# A nanobody against an Aspergillus ABM domain-containing protein

This site on an ABM domain-containing protein from Aspergillus poses a mixed chemical problem. Leucine, proline and methionine lie among charged side chains and backbone groups, so a binder must cover nonpolar surface while accommodating its polar neighbours.

Target sequence: MSSGEFYNIVKLVPKPGKFNEVVEAFKTLSKYVEANEPKTQIYYAVQPYNTEELVIVEKYTDTENLKAHASTPEFKAFSKAIGPCLAQPPQMQRGGFVAGFAGRSKL

Starting nanobody (VHH): EVQLVESGGGLVQPGRSLTLSCAASGFIFFFIQLGWYRQAPGKQRELVAAIYEDYTFPADSVKGRFTISRDNAKNSIYLQMNSLRPEDTALYYCAAISFFTGDTYWGQGTQVTVSS

Backbone model:
């Protein structure tokens, strides 16, 4: 079972002036994923300092989880919204968990 | 096993057109990202054009001249090369990111030579 879990690291590089449009599209998609795709374990984005790039971290339970996610109208709407905003194609890397933790109770 | 097979290369005169094809085998489902790269002698491999979903990303050096497209039913991608220049002479590679592994797979390449 753990051999089925994996992470995607996705880097998006918007055209000049398009960063916020990509962020807004991601906010809409991530809200949907959180509410509707319980098999998706991690789904957030960060902006590296001094960049106009978005780095998305995703964790799926297996390839069928990813396939289902990618087939949703909401994901297709996201792809359609960001496609014209990107300066280069998404850069994608897939990996497995090595070590560490995510999430602590807030004080 | 994943295999990518390019075809359509050849010798053409400047200003002419050529269509490259890349057929994928060994994949059951779909590719996340597909593209064409090229390498001229003594130079590093460079992106020519990529396709993500329905959106294409041609390199600046070929924008307006080269068009990438895909045919999901045939599990294939194409590169339409118009207004060819001697500078386009290179070995052209097809590349795919596998949905199952996330690795990039490369074809063996097809030679395009543009000269008088």
């Amino acid at each position: 079972m753990s051999s089925g879990e994996f992470y995607n690291i996705v880097k998006l590089v918007p055209k000049p002036g398009k960063f916020n449009e990509v962020v807004e599209a991601f906010k809409t998609l991530s809200k949907y994923v959180e509410a509707n795709e319980p098999k998706t374990q991690i789904y957030y984005a960060v902006q590296p300092y001094n960049t106009e790039e978005l780095v998305i971290v995703e964790k799926y339970t297996d390839t069928e989880n990813l396939k289902a996610h990618a087939s949703t109208p909401e994901f297709k709407a996201f792809s359609k919204a960001i496609g014209p905003c990107l300066a280069q194609p998404p850069q994608m890397q897939r990996g497995g968990f090595v070590a560490g933790f995510a999430g602590r109770s807030k004080l | 096993e994943v295999q990518l097979v390019e075809s359509g290369g050849g010798l053409v005169q400047p200003g002419r057109s050529l269509t490259l094809s890349c057929a994928a085998s060994g994949f059951i489902f779909f590719f996340i990202q597909l593209g064409w790269y090229r390498q001229a002698p003594g130079k590093q491999r460079e992106l020519v054009a990529a396709i993500y979903e329905d959106y294409t990303f041609p390199a600046d050096s070929v924008k307006g001249r080269f068009t990438i497209s895909r045919d999901n039913a045939k599990n294939s991608i194409y590169l339409q090369m118009n207004s060819l220049r001697p500078e386009d002479t290179a070995l052209y590679y097809c590349a795919a990111i596998s949905f199952f592994t996330g690795d990039t797979y490369w074809g063996q390449g097809t030679q395009v030579t543009v000269s008088s």

Numbering runs sequentially along each chain, without an antibody scheme. All structures and binding outcomes here are predicted, and none is measured. Each candidate is made from, and compared with, the best design so far, called the reference.

## Aromatic side chains of the binding loops

Problem: What would you expect if the binder receives F57H in CDR2 and F99Y in CDR3?

Solution: Expect weaker binding. In the reference, F57 rests against target L86, Q88 and P89, while F99 touches target L66 and makes a backbone hydrogen bond to target R94. The candidate cannot be placed reliably, and neither replacement can be blamed individually.

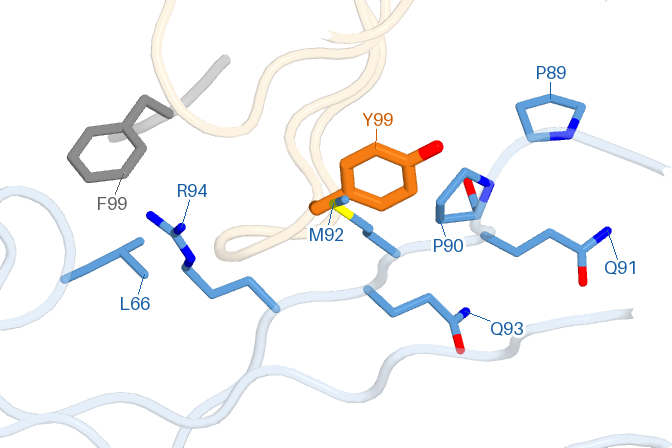
Binder F99Y near target L66, M92 and R94, with the old side chain gray, the new one orange and target residues blue. Each close-up shows one of several predicted models, with close polar atoms joined by dashes; some don't hold up in repeat predictions, and the text doesn't count them.

Problem: Does F57Q alone gain or lose affinity compared with the reference?

Solution: It loses predicted affinity. No dependable pose emerges, and a flexible, polar glutamine probably covers target L86, Q88 and P89 less well than a flat phenyl ring.

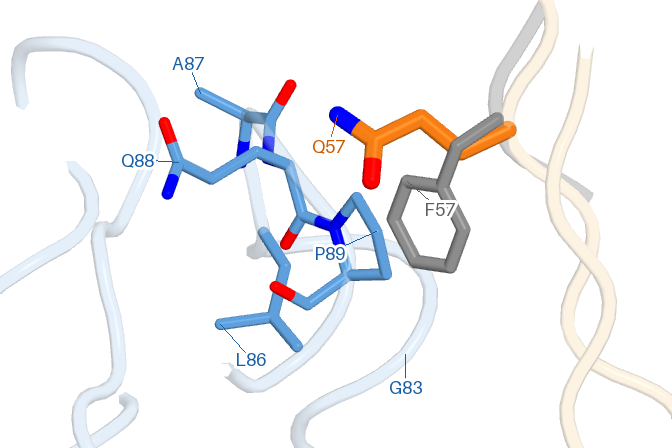
Binder F57Q beside target L86, Q88 and P89.

Problem: In what direction, if any, does F29Y in CDR1 move binding?

Solution: Predicted binding stays about level. Neither ring contacts the target consistently, which may explain the indifference, although binder F99 picks up target A70. The replacement is not kept.

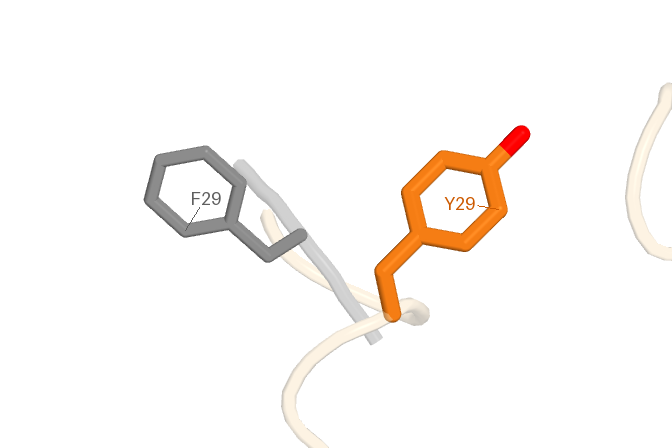
Binder F29Y, with no target residue close enough to draw.

Problem: Is the Y55R candidate better, worse or tied?

Solution: Worse, by prediction. In CDR2, Y55 lies against target K80, G83 and P84 and hydrogen-bonds to the K80 backbone. Arginine leaves the pose uncertain, perhaps because a long, positive side chain is poorly suited to a spot beside lysine.

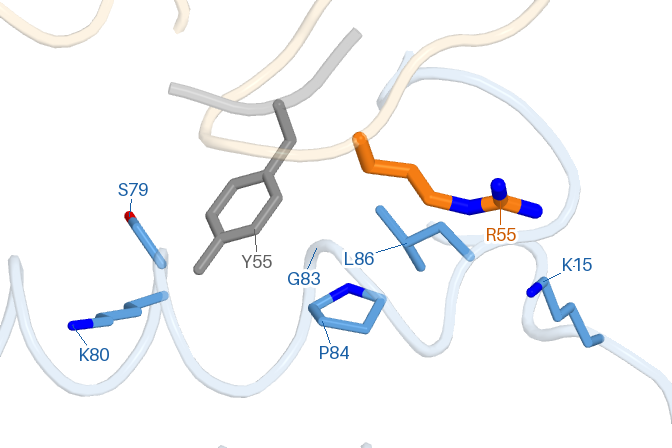
Binder Y55R near target K80, G83 and P84.

Problem: Does binding go down after Y52V and F99E?

Solution: Yes, it is predicted to fall. Binder Y52 hydrogen-bonds to target S79 and touches target P90, while F99 meets target L66. Removing both rings and putting a charge near leucine plausibly costs nonpolar contact, but there is no trustworthy pose to confirm this.

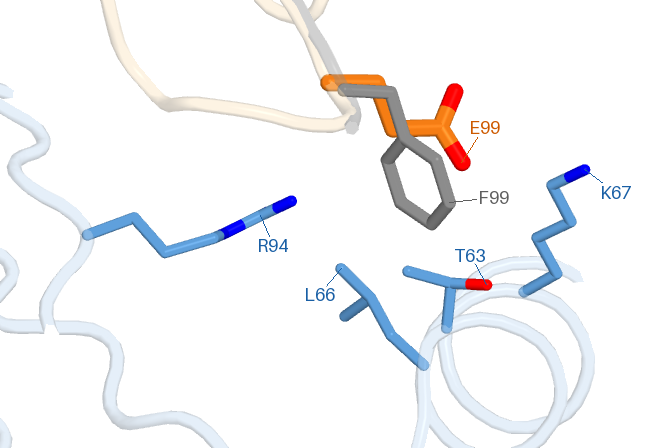
Binder F99E near target L66, K67 and R94.

Problem: What would you expect from Y52F together with F99Y?

Solution: Expect stronger binding. F52 gives up the hydrogen bond to target S79 but now contacts target S79, I82, G83, L86 and P90. Y99 retains target L66 and the backbone bond to R94, adding target A70, F75 and M92. Both rings seem to settle more fully into largely nonpolar surroundings, though their contributions cannot be separated. This candidate becomes the reference.

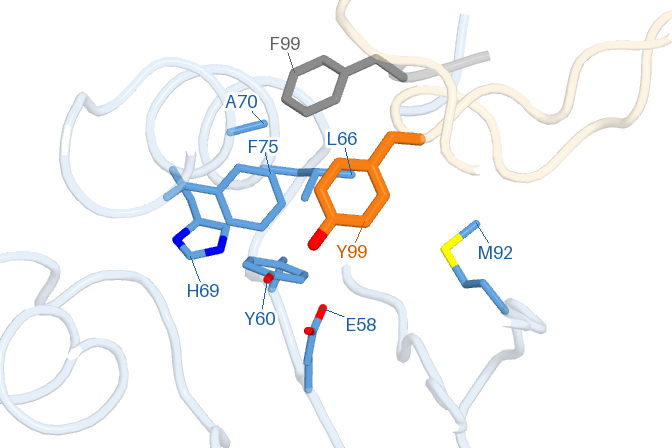
Binder F99Y among target E58, Y60, L66, A70, F75 and M92.

## Around target K67 and P89

Problem: Does combining Y55R with F100R gain or lose affinity?

Solution: It loses a great deal of predicted affinity. In the reference, Y55 covers target G83 and P84, and F100 leans on target K67 while its backbone bonds to target R94. The candidate has no reliable pose. Repulsion from these basic target residues is one possible cause.

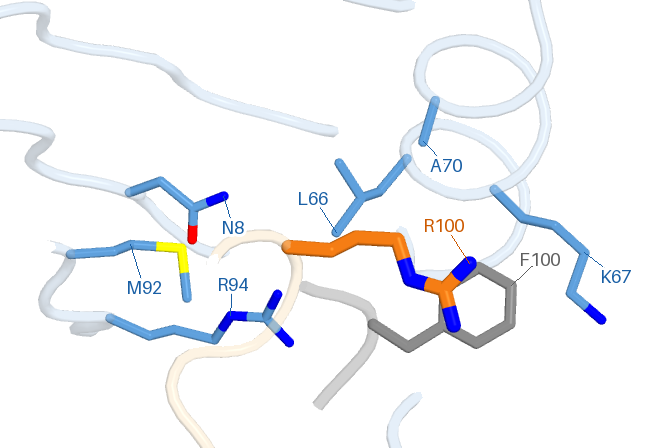
Binder F100R near target L66, K67 and R94.

Problem: In what direction, if any, does Q33E in CDR1 move binding?

Solution: Sharply downward, in the prediction. Q33 sits against target P89, and with glutamate the arrangement becomes uncertain. Because the shape hardly changes, the likely cost is taking a charge out of water beside a proline that cannot compensate for it.

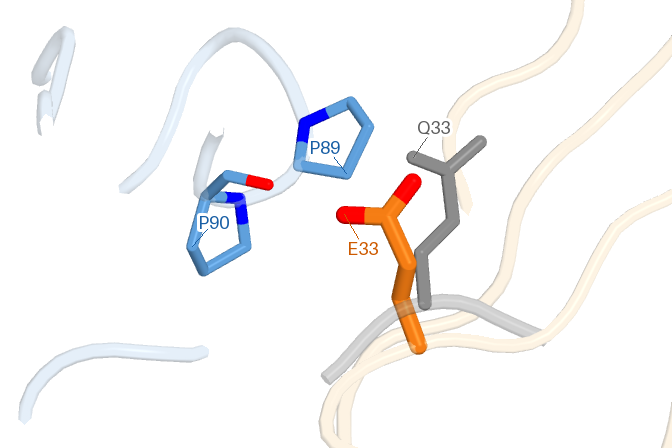
Binder Q33E beside target P89 and P90.

Problem: Is F100Y better, worse or a tie?

Solution: A predicted tie. Y100 still meets target K67, but its backbone bond to target R94 disappears, and binder Y99 loses target L66 and A70. The contacts do not explain why these losses cost so little. The reference stands.

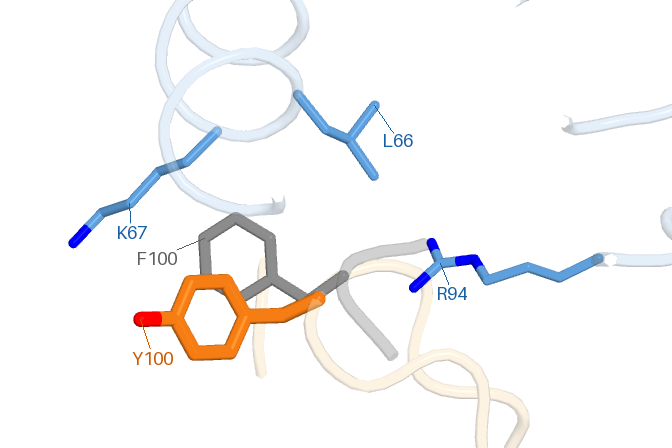
Binder F100Y beside target L66, K67 and R94.

Problem: Does binding drop after Y55F and F57I?

Solution: Yes, predicted binding drops steeply. The original rings span target G83, P84 and L86 through P89, whereas the candidate finds no convincing placement. Branched isoleucine may fit this stretch poorly, consistent with the other replacements of F57, but Y55F could also contribute.

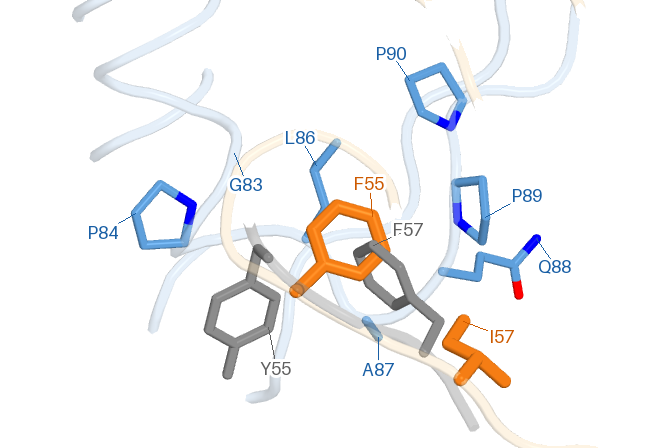
Binder Y55F and F57I along target G83, P84 and L86 through P90.

## Near target G83 and R94

Problem: What would you expect from Y55T with T101A?

Solution: Expect tighter binding. Where Y55 lies across target G83 and P84, the shorter T55 touches G83 and hydrogen-bonds to its backbone. A101 only grazes target R94, losing the backbone bond that T101 makes, and binder F27 gains contact with target K67. A small hydroxyl side chain may suit the accessible backbone at glycine, although neither replacement is tested alone. Both enter the reference.

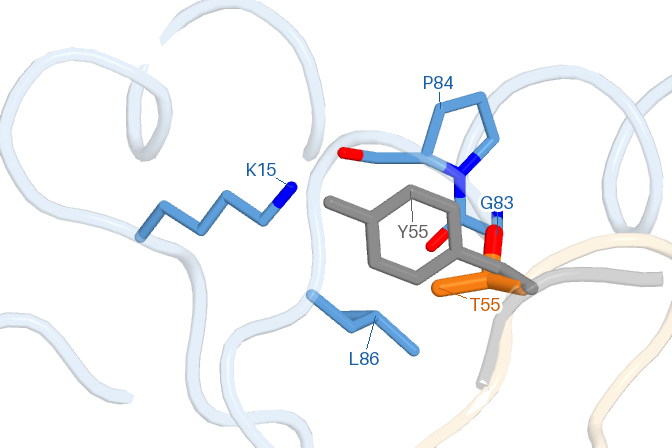
Binder Y55T near target G83, P84 and L86.

Problem: Does the candidate carrying A50G and F52D gain or lose affinity?

Solution: It is predicted to lose heavily. A50 merely brushes target P89, but F52 nestles among target S79, I82, G83, L86 and P90. Aspartate would put a charge into that mostly nonpolar patch, and glycine may loosen CDR2. With no credible pose, both explanations remain inferences.

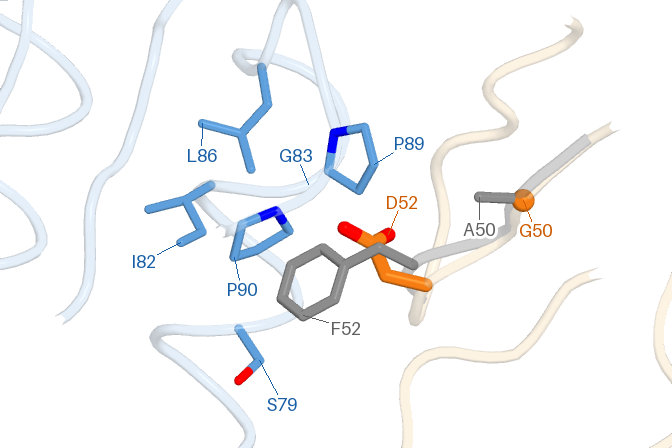
Binder F52D and A50G near target I82, L86, P89 and P90.

Problem: Which way, if at all, does F100V move binding?

Solution: Upward, according to the prediction. V100 preserves the contact with target K67 and the backbone bond to target R94. Binder A101 now also bonds to R94 through its backbone, while binder F27 leaves K67. The compact, branched valine may help CDR3 align with the arginine. This candidate becomes the reference.

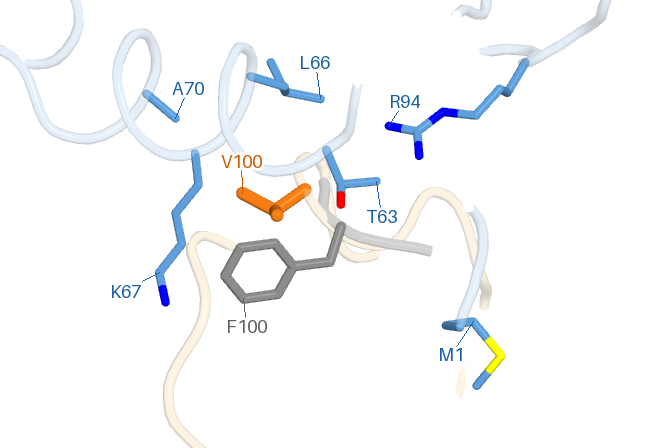
Binder F100V near target T63, L66, K67 and R94.

## The rim of the interface

Problem: Would you tag E53A in CDR2 as better, worse or a tie?

Solution: Worse, as modelled. E53 reaches target S79 and K80, but alanine reaches only S79. Binder T55 also loses its hydrogen bond to target G83, although binder A50 settles against target P89. Glutamate's length and negative charge probably suit the nearby lysine.

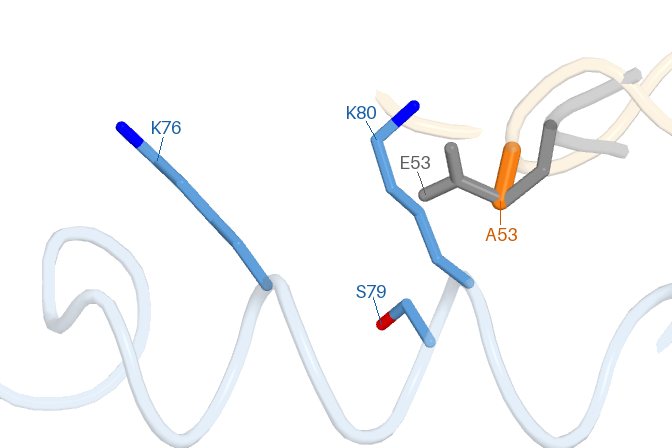
Binder E53A beside target K76, S79 and K80.

Problem: Does binding fall when F30G and E53A are made together?

Solution: Yes, it is expected to fall. Position 53 again loses target K80, G30 gives up the faint contact of F30 with target A70 and S71, and binder F52 loses target G83. Binder F29 gains target K67. Since E53A is unfavorable alone, the effect of F30G is unclear.

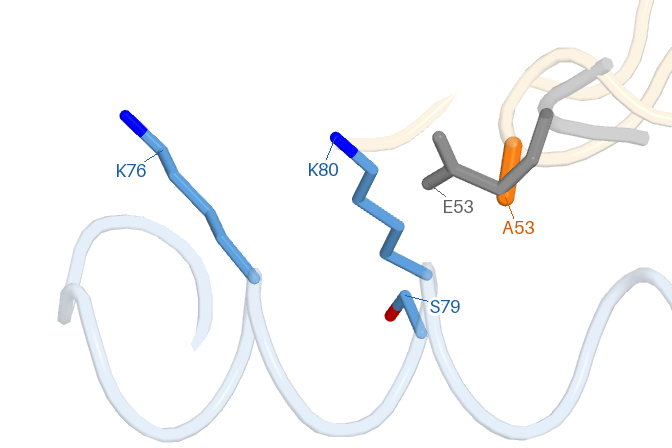
Binder E53A with target K76, S79 and K80.

Problem: What would you expect from T104R in CDR3?

Solution: Expect weaker binding. Neither threonine nor arginine maintains contact with the target here, so the contacts leave this result unexplained.

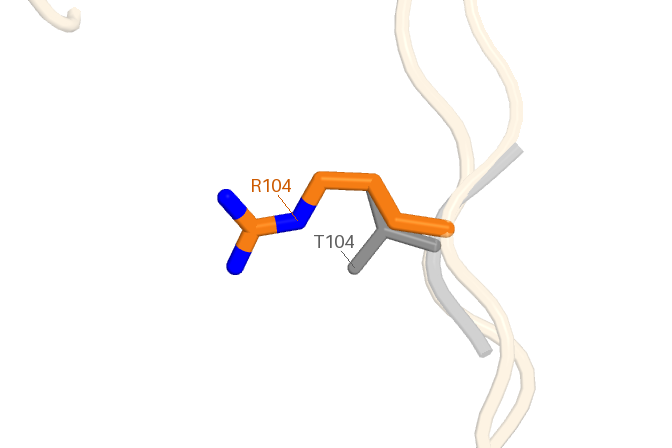
Binder T104R, with no target residue near enough to show.

Problem: Does pairing I28T with S98D gain or lose affinity?

Solution: Neither, as predicted affinity is roughly conserved. Position 28 has no lasting contact either way, and D98 loses the light touch of S98 on target M92. Binder Y99 gains contact with target P90 and a hydrogen bond to its backbone, but loses target L66, F75 and a hydrogen bond to target E58. These shifts may offset each other, and the reference is unchanged.

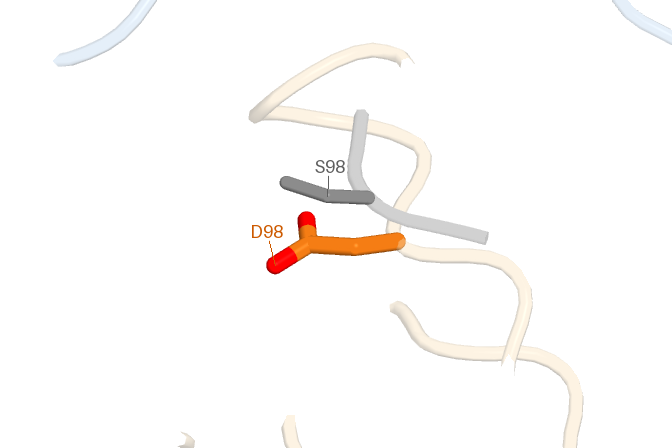
Binder S98D, with no target residue within drawing range.

## The whole interface

The best design overall carries Y52F, Y55T, F99Y, V100 in place of F100, and T101A. It is predicted to bind far better than the starting nanobody, and its interface is modelled with confidence.

Final sequence: EVQLVESGGGLVQPGRSLTLSCAASGFIFFFIQLGWYRQAPGKQRELVAAIFEDTTFPADSVKGRFTISRDNAKNSIYLQMNSLRPEDTALYYCAAISYVAGDTYWGQGTQVTVSS

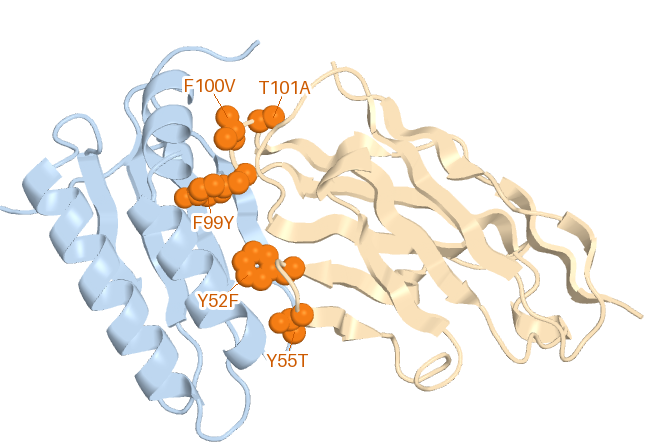
The final complex, with the target pale blue, the binder pale orange and side chains that differ from the start as orange spheres.

The predictions favor three aromatic anchors on the binder. F52 fills the patch around target I82, L86 and P90, and F57 covers the target loop from L86 to P89. Y99 lies against target L66, A70, F75 and M92 while hydrogen-bonding to target E58 and Y60.

Around these, they favor smaller side chains: threonine at 55, bonding to the backbone of target G83, and valine and alanine at 100 and 101, where the CDR3 backbone engages target R94. Nonpolar I32 stays against target M92, neutral Q33 against target P89, and the longer, acidic E53 beside target K80.

The predictions argue against a negative charge at binder position 33, trimming E53 to alanine, giving up the phenyl ring at 57, and arginine at 55 or 104. Acids at 52 or 99 and arginine at 100 also look unfavorable, although that evidence comes only from paired replacements.